Biochemist: The target is a protein containing a putative pyridoxamine 5'-phosphate oxidase domain: MRFDDRLVDFFNRPLMCIIAVADETGRPSAGRGVGFHLLEDRETVDVIFSAWQWPRLEACIRQTGRLAVTFVSPSDYVSFQLKGSAEMRETETPDLDRADRFMMAATDELESLGVPRRLIAPWLTAREARVARLMISEIYIQTPGPLAGMLAGTQTGARSQ

The starting design is a 71-residue minibinder: EPLTPEERKFVRGFVEFMLAAAYAAAQALGDNQTPEGREEIREQLIEWAMEIGGLSPEDAEKMVQDFLDSQ

Folding the sequences together gives this model.
């Protein structure tokens, strides 16, 4: 599923990232992402997370090939969930640079909103960074309100979950 | 350094929002309507509330239980 220009603009904002996976028996696991990169096709996103902080995410992705990711803007709670098939790929230097910028932007935004930096620091790390490549099949609106759970880009989208 | 009452209220509200987003994501991928799957989600949400909100285990468990009861 392809990003439109509105979604591209949203993903240039300071964001928090929540990763959800499940194992082959359906047991869930969740973690925080610390970076992303939208590929030029606008249908594929690389998501970065710490295997040190979230040791079960990579194994679940390798077992099931599935990933859901929710991005939220902390200033106004505008949120979207991306779902699809995913593969692990090798972490490269540009991914570490993206993670640093993502974590810095999120930290600065949360601090400007009144969250003390000392509480933010343990939330976000790229230690032992891993990269999941997500091929997007569905995008849902998660912004609180009447549209929550609807497919993005539809006037009468079906609820998901 | 302890949080002011206003800082604590903001952090609590943000943690609750992040818990809701994580729960929705976990539900969407895990076809986990079993008691075991729900307990795993509950435990992970408690860890998040402690890490993100700086809550004691008792306060984190209470916040998460109140959240889940509202679902």
């Amino acid at each position: 599923m392809r990003f439109d220009d509105r979604l591209v603009d949203f993903f240039n904002r300071p964001l928090m990232c929540i990763i959800a996976v499940a194992d082959e028996t359906g047991r869930p696991s969740a973690g925080r992402g610390v970076g992303f990169h939208l590929l030029e096709d606008r249908e594929t996103v690389d998501v970065i997370f710490s295997a040190w902080q979230w040791p079960r995410l990579e194994a679940c992705i390798r077992q099931t090939g599935r990933l859901a990711v929710t991005f939220v803007s902390p200033s106004d709670y505008v949120s979207f969930q991306l779902k699809g098939s995913a593969e692990m790929r090798e972490t490269e230097t540009p991914d570490l640079d993206r993670a640093d910028r993502f974590m810095m932007a999120a930290t600065d935004e949360l601090e400007s909103l009144g969250v003390p930096r000392r509480l933010i620091a343990p939330w976000l790390t790229a230690r032992e960074a891993r990269v999941a490549r997500l091929m997007i099949s569905e995008i849902y609106i998660q912004t609180p309100g009447p549209l929550a759970g609807m497919l993005a880009g539809t006037q009468t989208g079906a609820r998901s979950q | 350094e302890p949080l002011t009452p206003e800082e604590r209220k903001f952090v609590r509200g943000f943690v609750e929002f992040m818990l809701a987003a994580a729960y929705a994501a976990a539900q969407a991928l895990g076809d986990n309507q079993t008691p075991e799957g729900r307990e795993e989600i509950r435990e992970q949400l408690i860890e998040w509330a402690m890490e993100i909100g700086g809550l004691s285990p008792e306060d984190a468990e209470k916040m998460v239980q109140d959240f889940l009861d509202s679902q």

Where does it sit?

Structural biologist: Two binder helices lie across the target's strands, covering hydrophobic residues such as M16, I18 and V72, and reach a helical patch around L119 and W123. The target's R27, R32 and R56 add positive charge. All structures and binding effects here come from computation, not measurement.

Biochemist: Call the best design so far the template. Binder F14 rests against the target's M16, L110 and W123. Does the F14L mutant show enhanced affinity over the template?

Structural biologist: No, predicted affinity is comparable, so F14 stays. Leucine loses M16 but keeps L110 and W123, and binder A21 picks up target T70. A smaller hydrophobic side chain seems adequate.

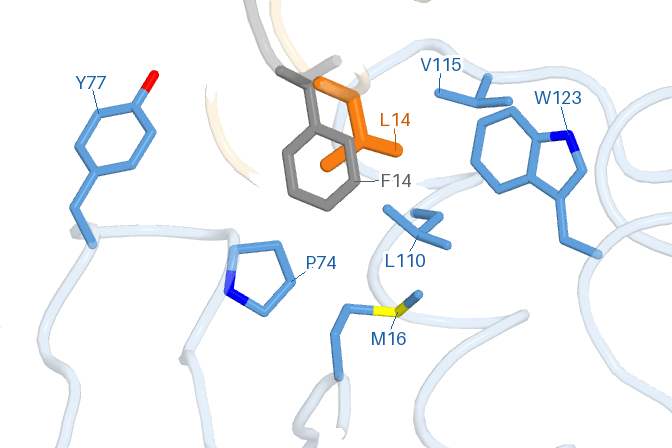
F14L near target M16, L110 and W123, with the old side chain gray, the new one orange and target residues blue. Only one of the repeated predictions is pictured each time, with dashes for its possible hydrogen bonds; the text goes by what most predictions agree on, which may be fewer bonds.

Biochemist: Binder A25, in the first helix, grazes the target's A20, A68, T70 and Q81. Does A25K reduce affinity?

Structural biologist: Yes, it is predicted to. No reliable bound arrangement emerges, but lysine probably brings too much length and charge into a tight space.

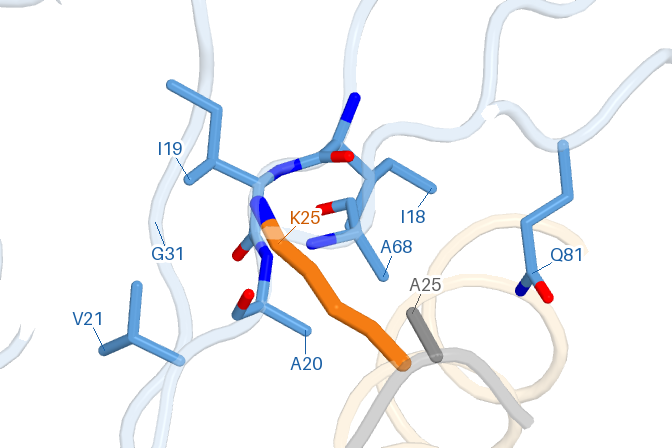
A25K laid onto the template's pose, near target A20, A68 and Q81.

Biochemist: Binder L29 ends that helix against the target's V21, R66, L67 and A68. Up, down, or flat: binding after L29I?

Structural biologist: Up, by a large predicted margin, and this becomes the template. Isoleucine keeps those partners and adds target A20, so branching nearer the backbone may fit these strands better. Elsewhere, binder E51 gains a hydrogen bond to target Q53, while binder I41 leaves target P28.

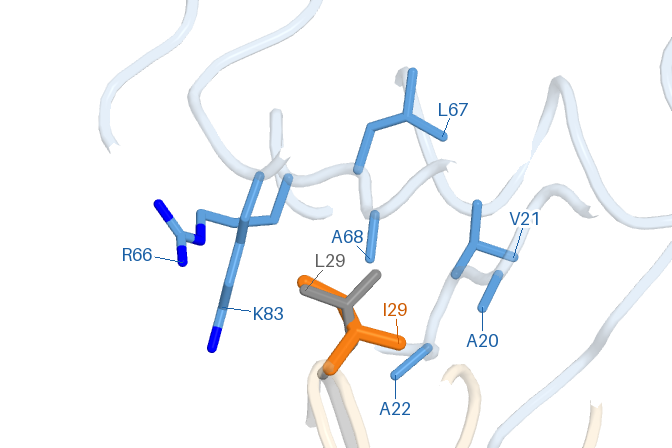
L29I among target A20, V21, R66, L67 and A68.

Biochemist: Binder A25 now also brushes target I18. Were the binder to carry A25Y, how would it fare?

Structural biologist: Likely far worse than the template, and its placement is uncertain. Since lysine also does poorly, I infer that the helix lies too close to the target for a large side chain.

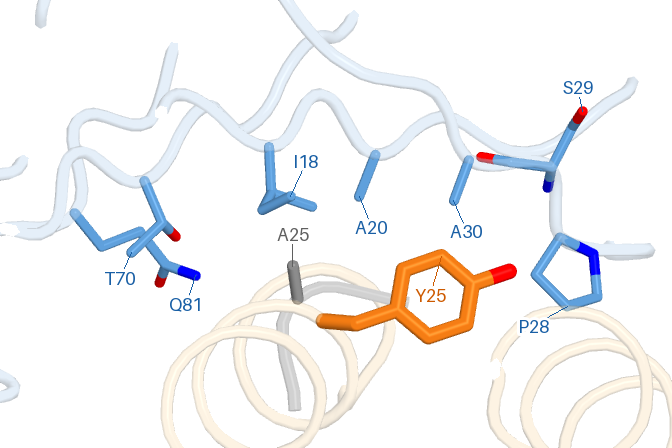
A25Y near target I18, A20, T70 and Q81.

Biochemist: Binder I52, in the second helix, contacts the target's R32 and W123. In deciding what to keep, should we expect I52V to bind worse?

Structural biologist: Yes, far worse in the prediction. Valine still touches W123 and hydrogen-bonds to it through the backbone, but loses R32. It may simply be too short.

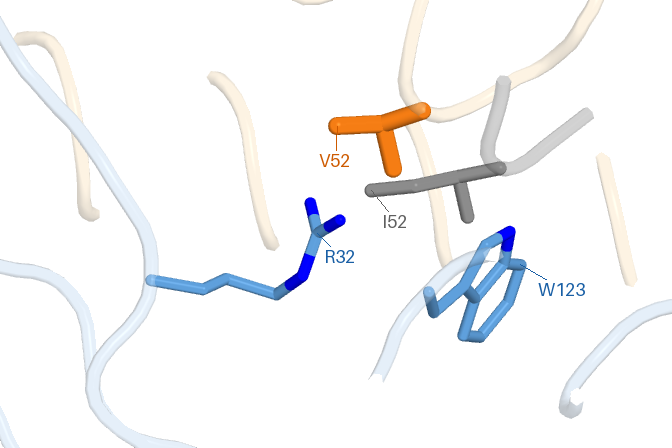
I52V beside target R32 and W123.

Biochemist: Binder F17, in the first helix, lies against the target's V72, Y77 and P144. Is binding lost with F17L?

Structural biologist: Yes, predicted binding declines. Leucine retains V72 and Y77 but misses P144, and a new contact between binder M18 and target R32 apparently does not compensate.

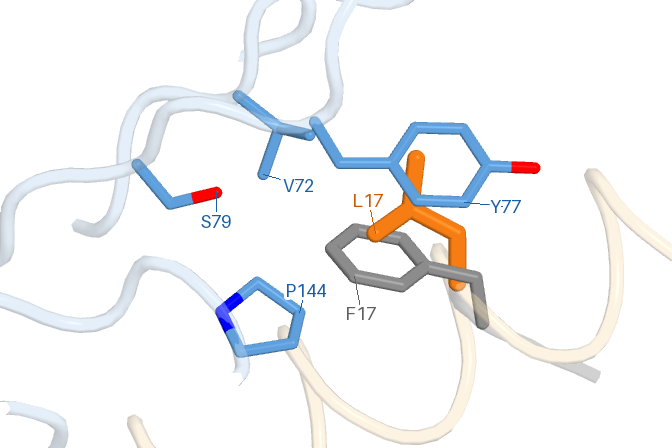
F17L with target V72, Y77 and P144.

Biochemist: Does F17V, replacing that same ring against V72, Y77 and P144, enhance affinity?

Structural biologist: No, computed affinity is diminished. Valine reaches only Y77. Both swaps suggest that it takes phenylalanine's breadth to span this patch.

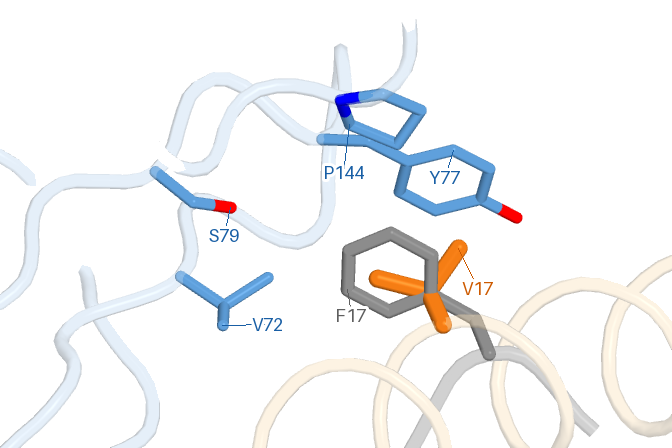
F17V with target V72, Y77 and P144.

Biochemist: Binder E40, in the second helix, touches target R27 and forms a salt bridge with target R56. Does E40Y reduce affinity?

Structural biologist: Yes, predicted affinity falls sharply. Tyrosine contacts the target's R27, P28 and S29 and hydrogen-bonds to R56, while binder Q44 loses its hydrogen bond to the P28 backbone. Extra packing seems a poor trade for a negative charge beside two arginines.

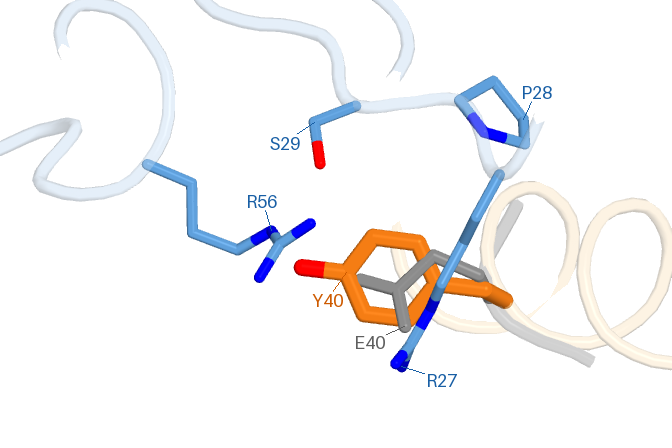
E40Y near target R27, P28, S29 and R56.

Biochemist: Back to binder F14, against target M16, L110 and W123. Up, down, or flat after F14Y?

Structural biologist: Down, steeply, in the model. Tyrosine keeps L110 and meets target P74 but loses M16 and W123. Binder I52 also loses target R32, while binder D31 gains target G26. As leucine is tolerated, the likely trouble is fitting an added polar hydroxyl into a hydrophobic pocket.

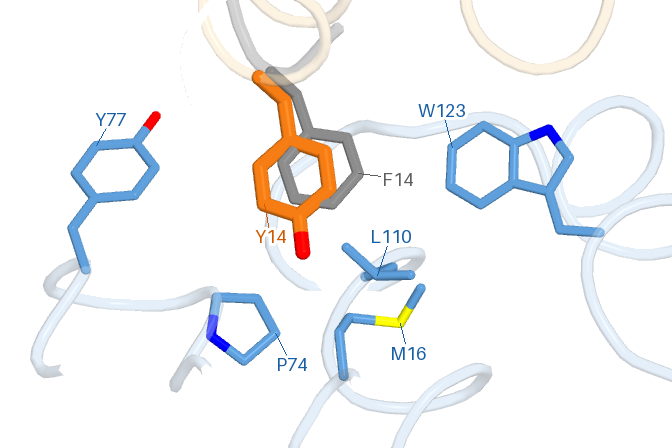
F14Y among target M16, P74, L110 and W123.

Biochemist: Binder E51, in the second helix, has a salt bridge to target R32, a hydrogen bond to Q53 and a backbone hydrogen bond to W123. How would a binder carrying E51M fare?

Structural biologist: Likely much worse than the template. Methionine exchanges those polar links for packing against the target's W54 and W123, and binder V11 loses target V115. The carboxylate's pairing with R32 and Q53 probably matters more than added hydrophobic surface.

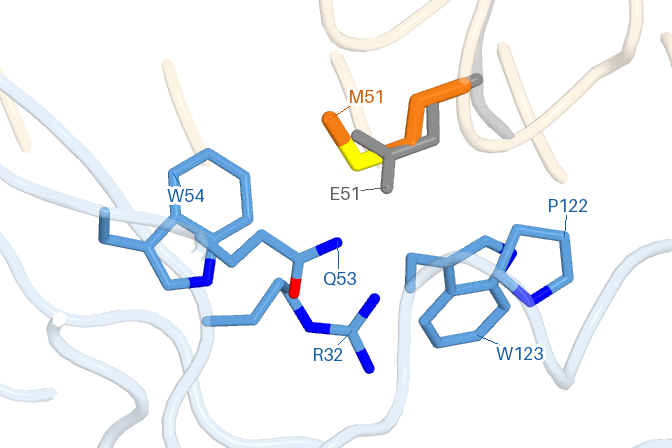
E51M near target R32, Q53, W54 and W123.

Biochemist: Binder L3, in the opening loop, touches the target's P116 and L119. Should L3F bind worse than the template?

Structural biologist: Yes, it is expected to bind far worse. Phenylalanine keeps both partners, though binder E40 stops packing against target R27. The contacts do not readily explain so large a drop.

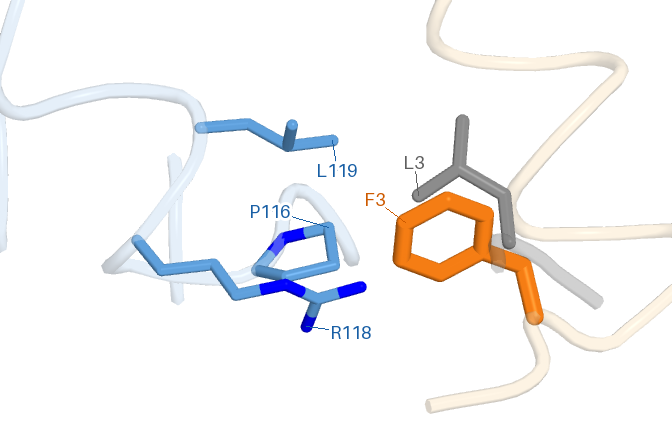
L3F beside target P116, R118 and L119.

Biochemist: Binder G13, in the first helix, only skims target Y77. Is binding lost with G13L?

Structural biologist: Yes, modelled binding declines greatly. Leucine finds no consistent partner, binder V11 loses target V115, and binder W48 and I52 both lose target R32. The added bulk may shift how the helices sit.

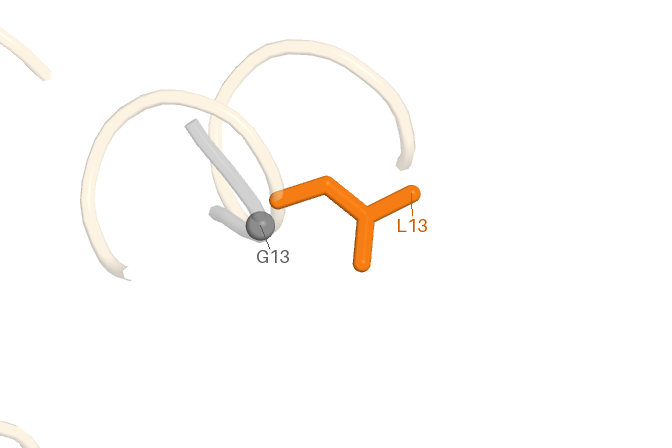
G13L, with no target residue close enough to draw.

Biochemist: Binder G30, in the loop after the first helix, lightly touches the target's A22 and G26. Does G30W enhance affinity?

Structural biologist: No, predicted affinity is greatly diminished. There is no dependable pose to inspect, but the turn may need glycine's backbone freedom, or lack room for tryptophan.

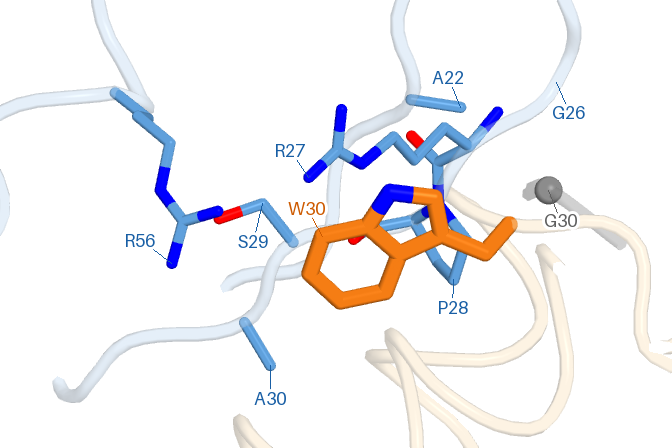
G30W laid onto the template's pose, near target A22, G26 and R27.

Biochemist: Binder V11, in the first helix, sits against the target's V115 and L119. Does V11F reduce affinity?

Structural biologist: Yes, the computed reduction is large, although both contacts remain. Binder D31, E36 and I41 gain target G26, R27 and P28 respectively, while binder E51 loses its bond to target Q53 and binder I52 loses target R32. Perhaps the larger ring tilts the binder.

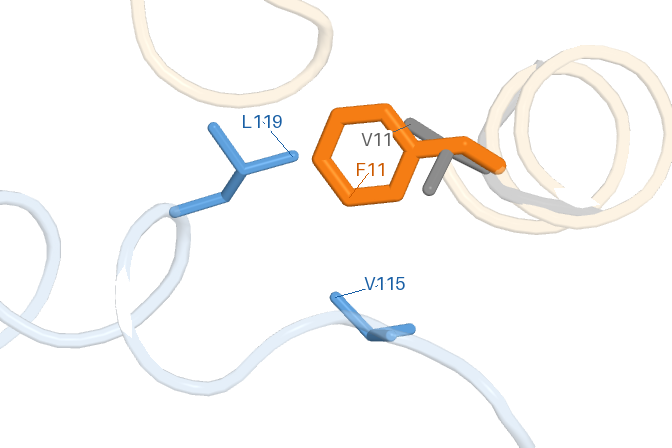
V11F against target V115 and L119.

Biochemist: Return to binder I52, touching target R32 and W123. Up, down, or flat after I52M?

Structural biologist: Up in the prediction, so the template now carries L29I+I52M. Methionine keeps both contacts and adds a backbone hydrogen bond to W123. Valine makes that bond too, so the gain more plausibly comes from methionine's reach and flexibility.

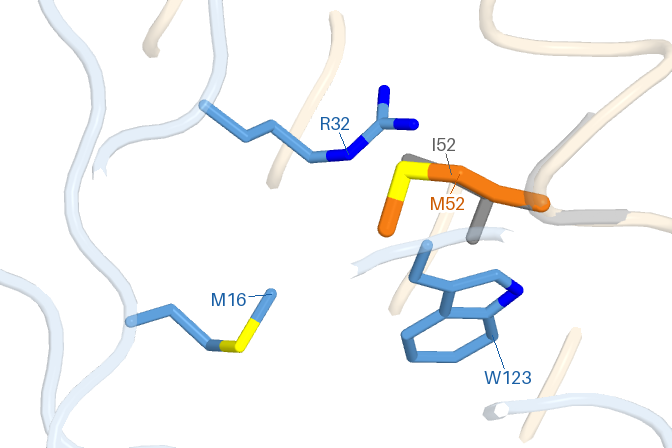
I52M near target M16, R32 and W123.

Biochemist: With binder M52 now against R32 and W123, how would M52Y fare?

Structural biologist: Likely far worse than the template. Tyrosine touches both, adds target M16 and hydrogen-bonds to R32. However, the backbone bond to W123 goes, binder F14 loses target Y77, and binder E51 loses target Q53. A rigid ring may displace its neighbours.

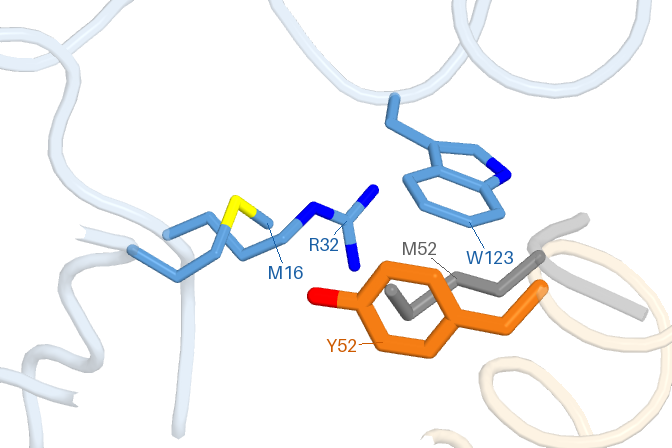
M52Y near target M16, R32 and W123.

Biochemist: Binder A28, late in the first helix, hydrogen-bonds through its backbone to target K83. Should A28S bind worse?

Structural biologist: No, it is predicted to bind about the same, and alanine stays. Serine keeps that bond and adds one to target Q81, which may only repay the cost of taking its hydroxyl out of water.

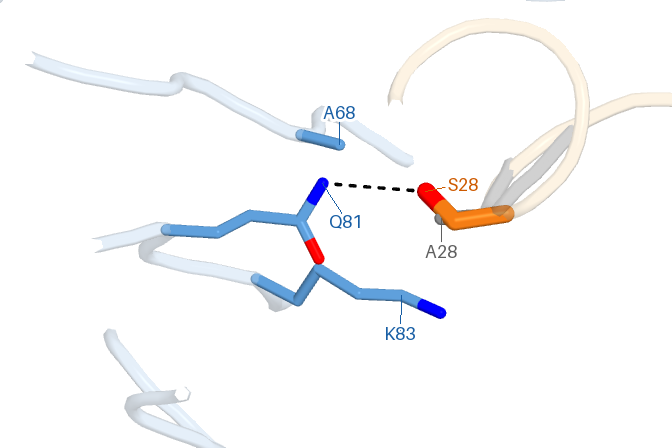
A28S beside target A68, Q81 and K83.

Biochemist: Binder W48, in the second helix, nestles among the target's I18, A30, G31, R32 and W54. Is binding lost with W48R?

Structural biologist: Yes, predicted binding declines severely, and the mutant cannot be placed with confidence. The swap presumably removes a broad packing surface while putting positive charge beside R32.

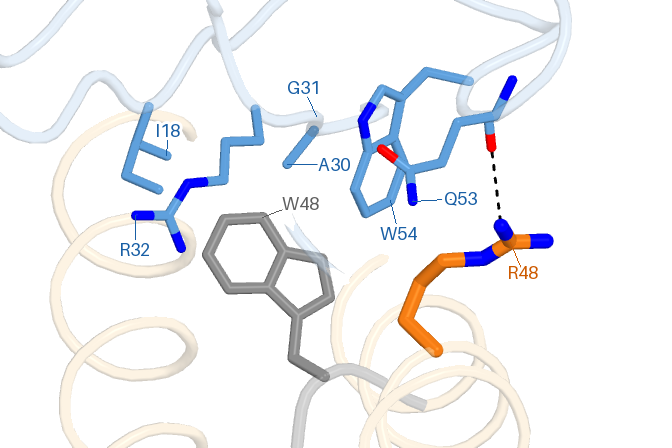
W48R near target I18, A30, G31, R32 and W54.

Biochemist: Binder M52 contacts target R32 and W123, with a backbone bond to the latter. Does M52L enhance affinity?

Structural biologist: No, computed affinity is comparable, so methionine stays. Leucine keeps both contacts without that bond, while binder E51 gains a backbone bond to W123. Binder F14 trades packing against target Y77 for a backbone bond to it. Position 52 seems to suit an aliphatic chain with enough reach and no branch next to the backbone.

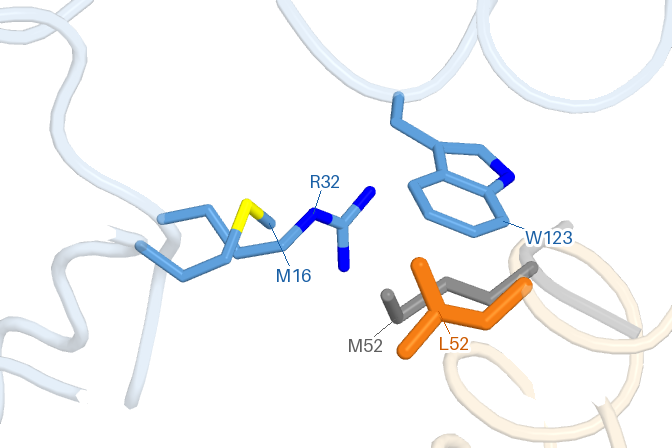
M52L near target M16, R32 and W123.

Biochemist: Which design comes out best overall?

Structural biologist: L29I+I52M, which has a confidently modelled interface and is predicted to bind far better than the start: EPLTPEERKFVRGFVEFMLAAAYAAAQAIGDNQTPEGREEIREQLIEWAMEMGGLSPEDAEKMVQDFLDSQ

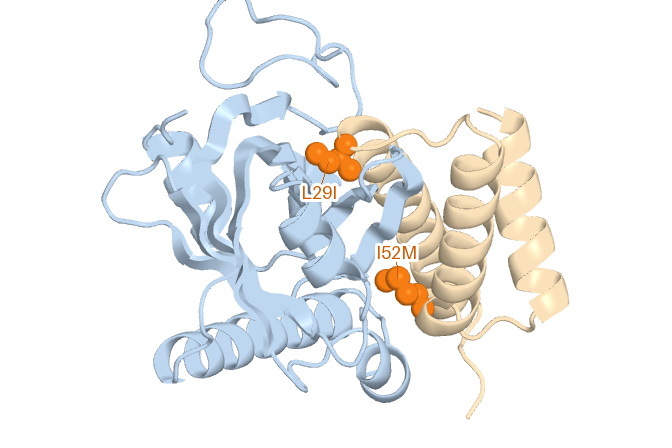
The final complex, with the target pale blue, the binder pale orange and the side chains changed by L29I+I52M as orange spheres.

Biochemist: So what does this target want from a binder?

Structural biologist: The predictions favor closely fitted hydrophobic side chains. On the binder's first helix, that means isoleucine at 29 against target A20, V21 and R66 through A68, phenylalanine at 17 across target V72, Y77 and P144, and phenylalanine or leucine at 14 by target L110 and W123. On the second, it means tryptophan at 48 between target I18 and W54, and methionine or leucine at 52 against target R32 and W123. They also favor glutamates at binder positions 40 and 51, the first pairing with target R27 and R56, the second with R32.

They disfavor extra bulk at binder L3, V11, G13, A25 and G30, tyrosine at 14 or 52, smaller side chains at 17, valine at 52, arginine at 48, and giving up either salt bridge. Additional contacts alone do not ensure better predicted binding: a side chain has to suit its spot in both shape and charge.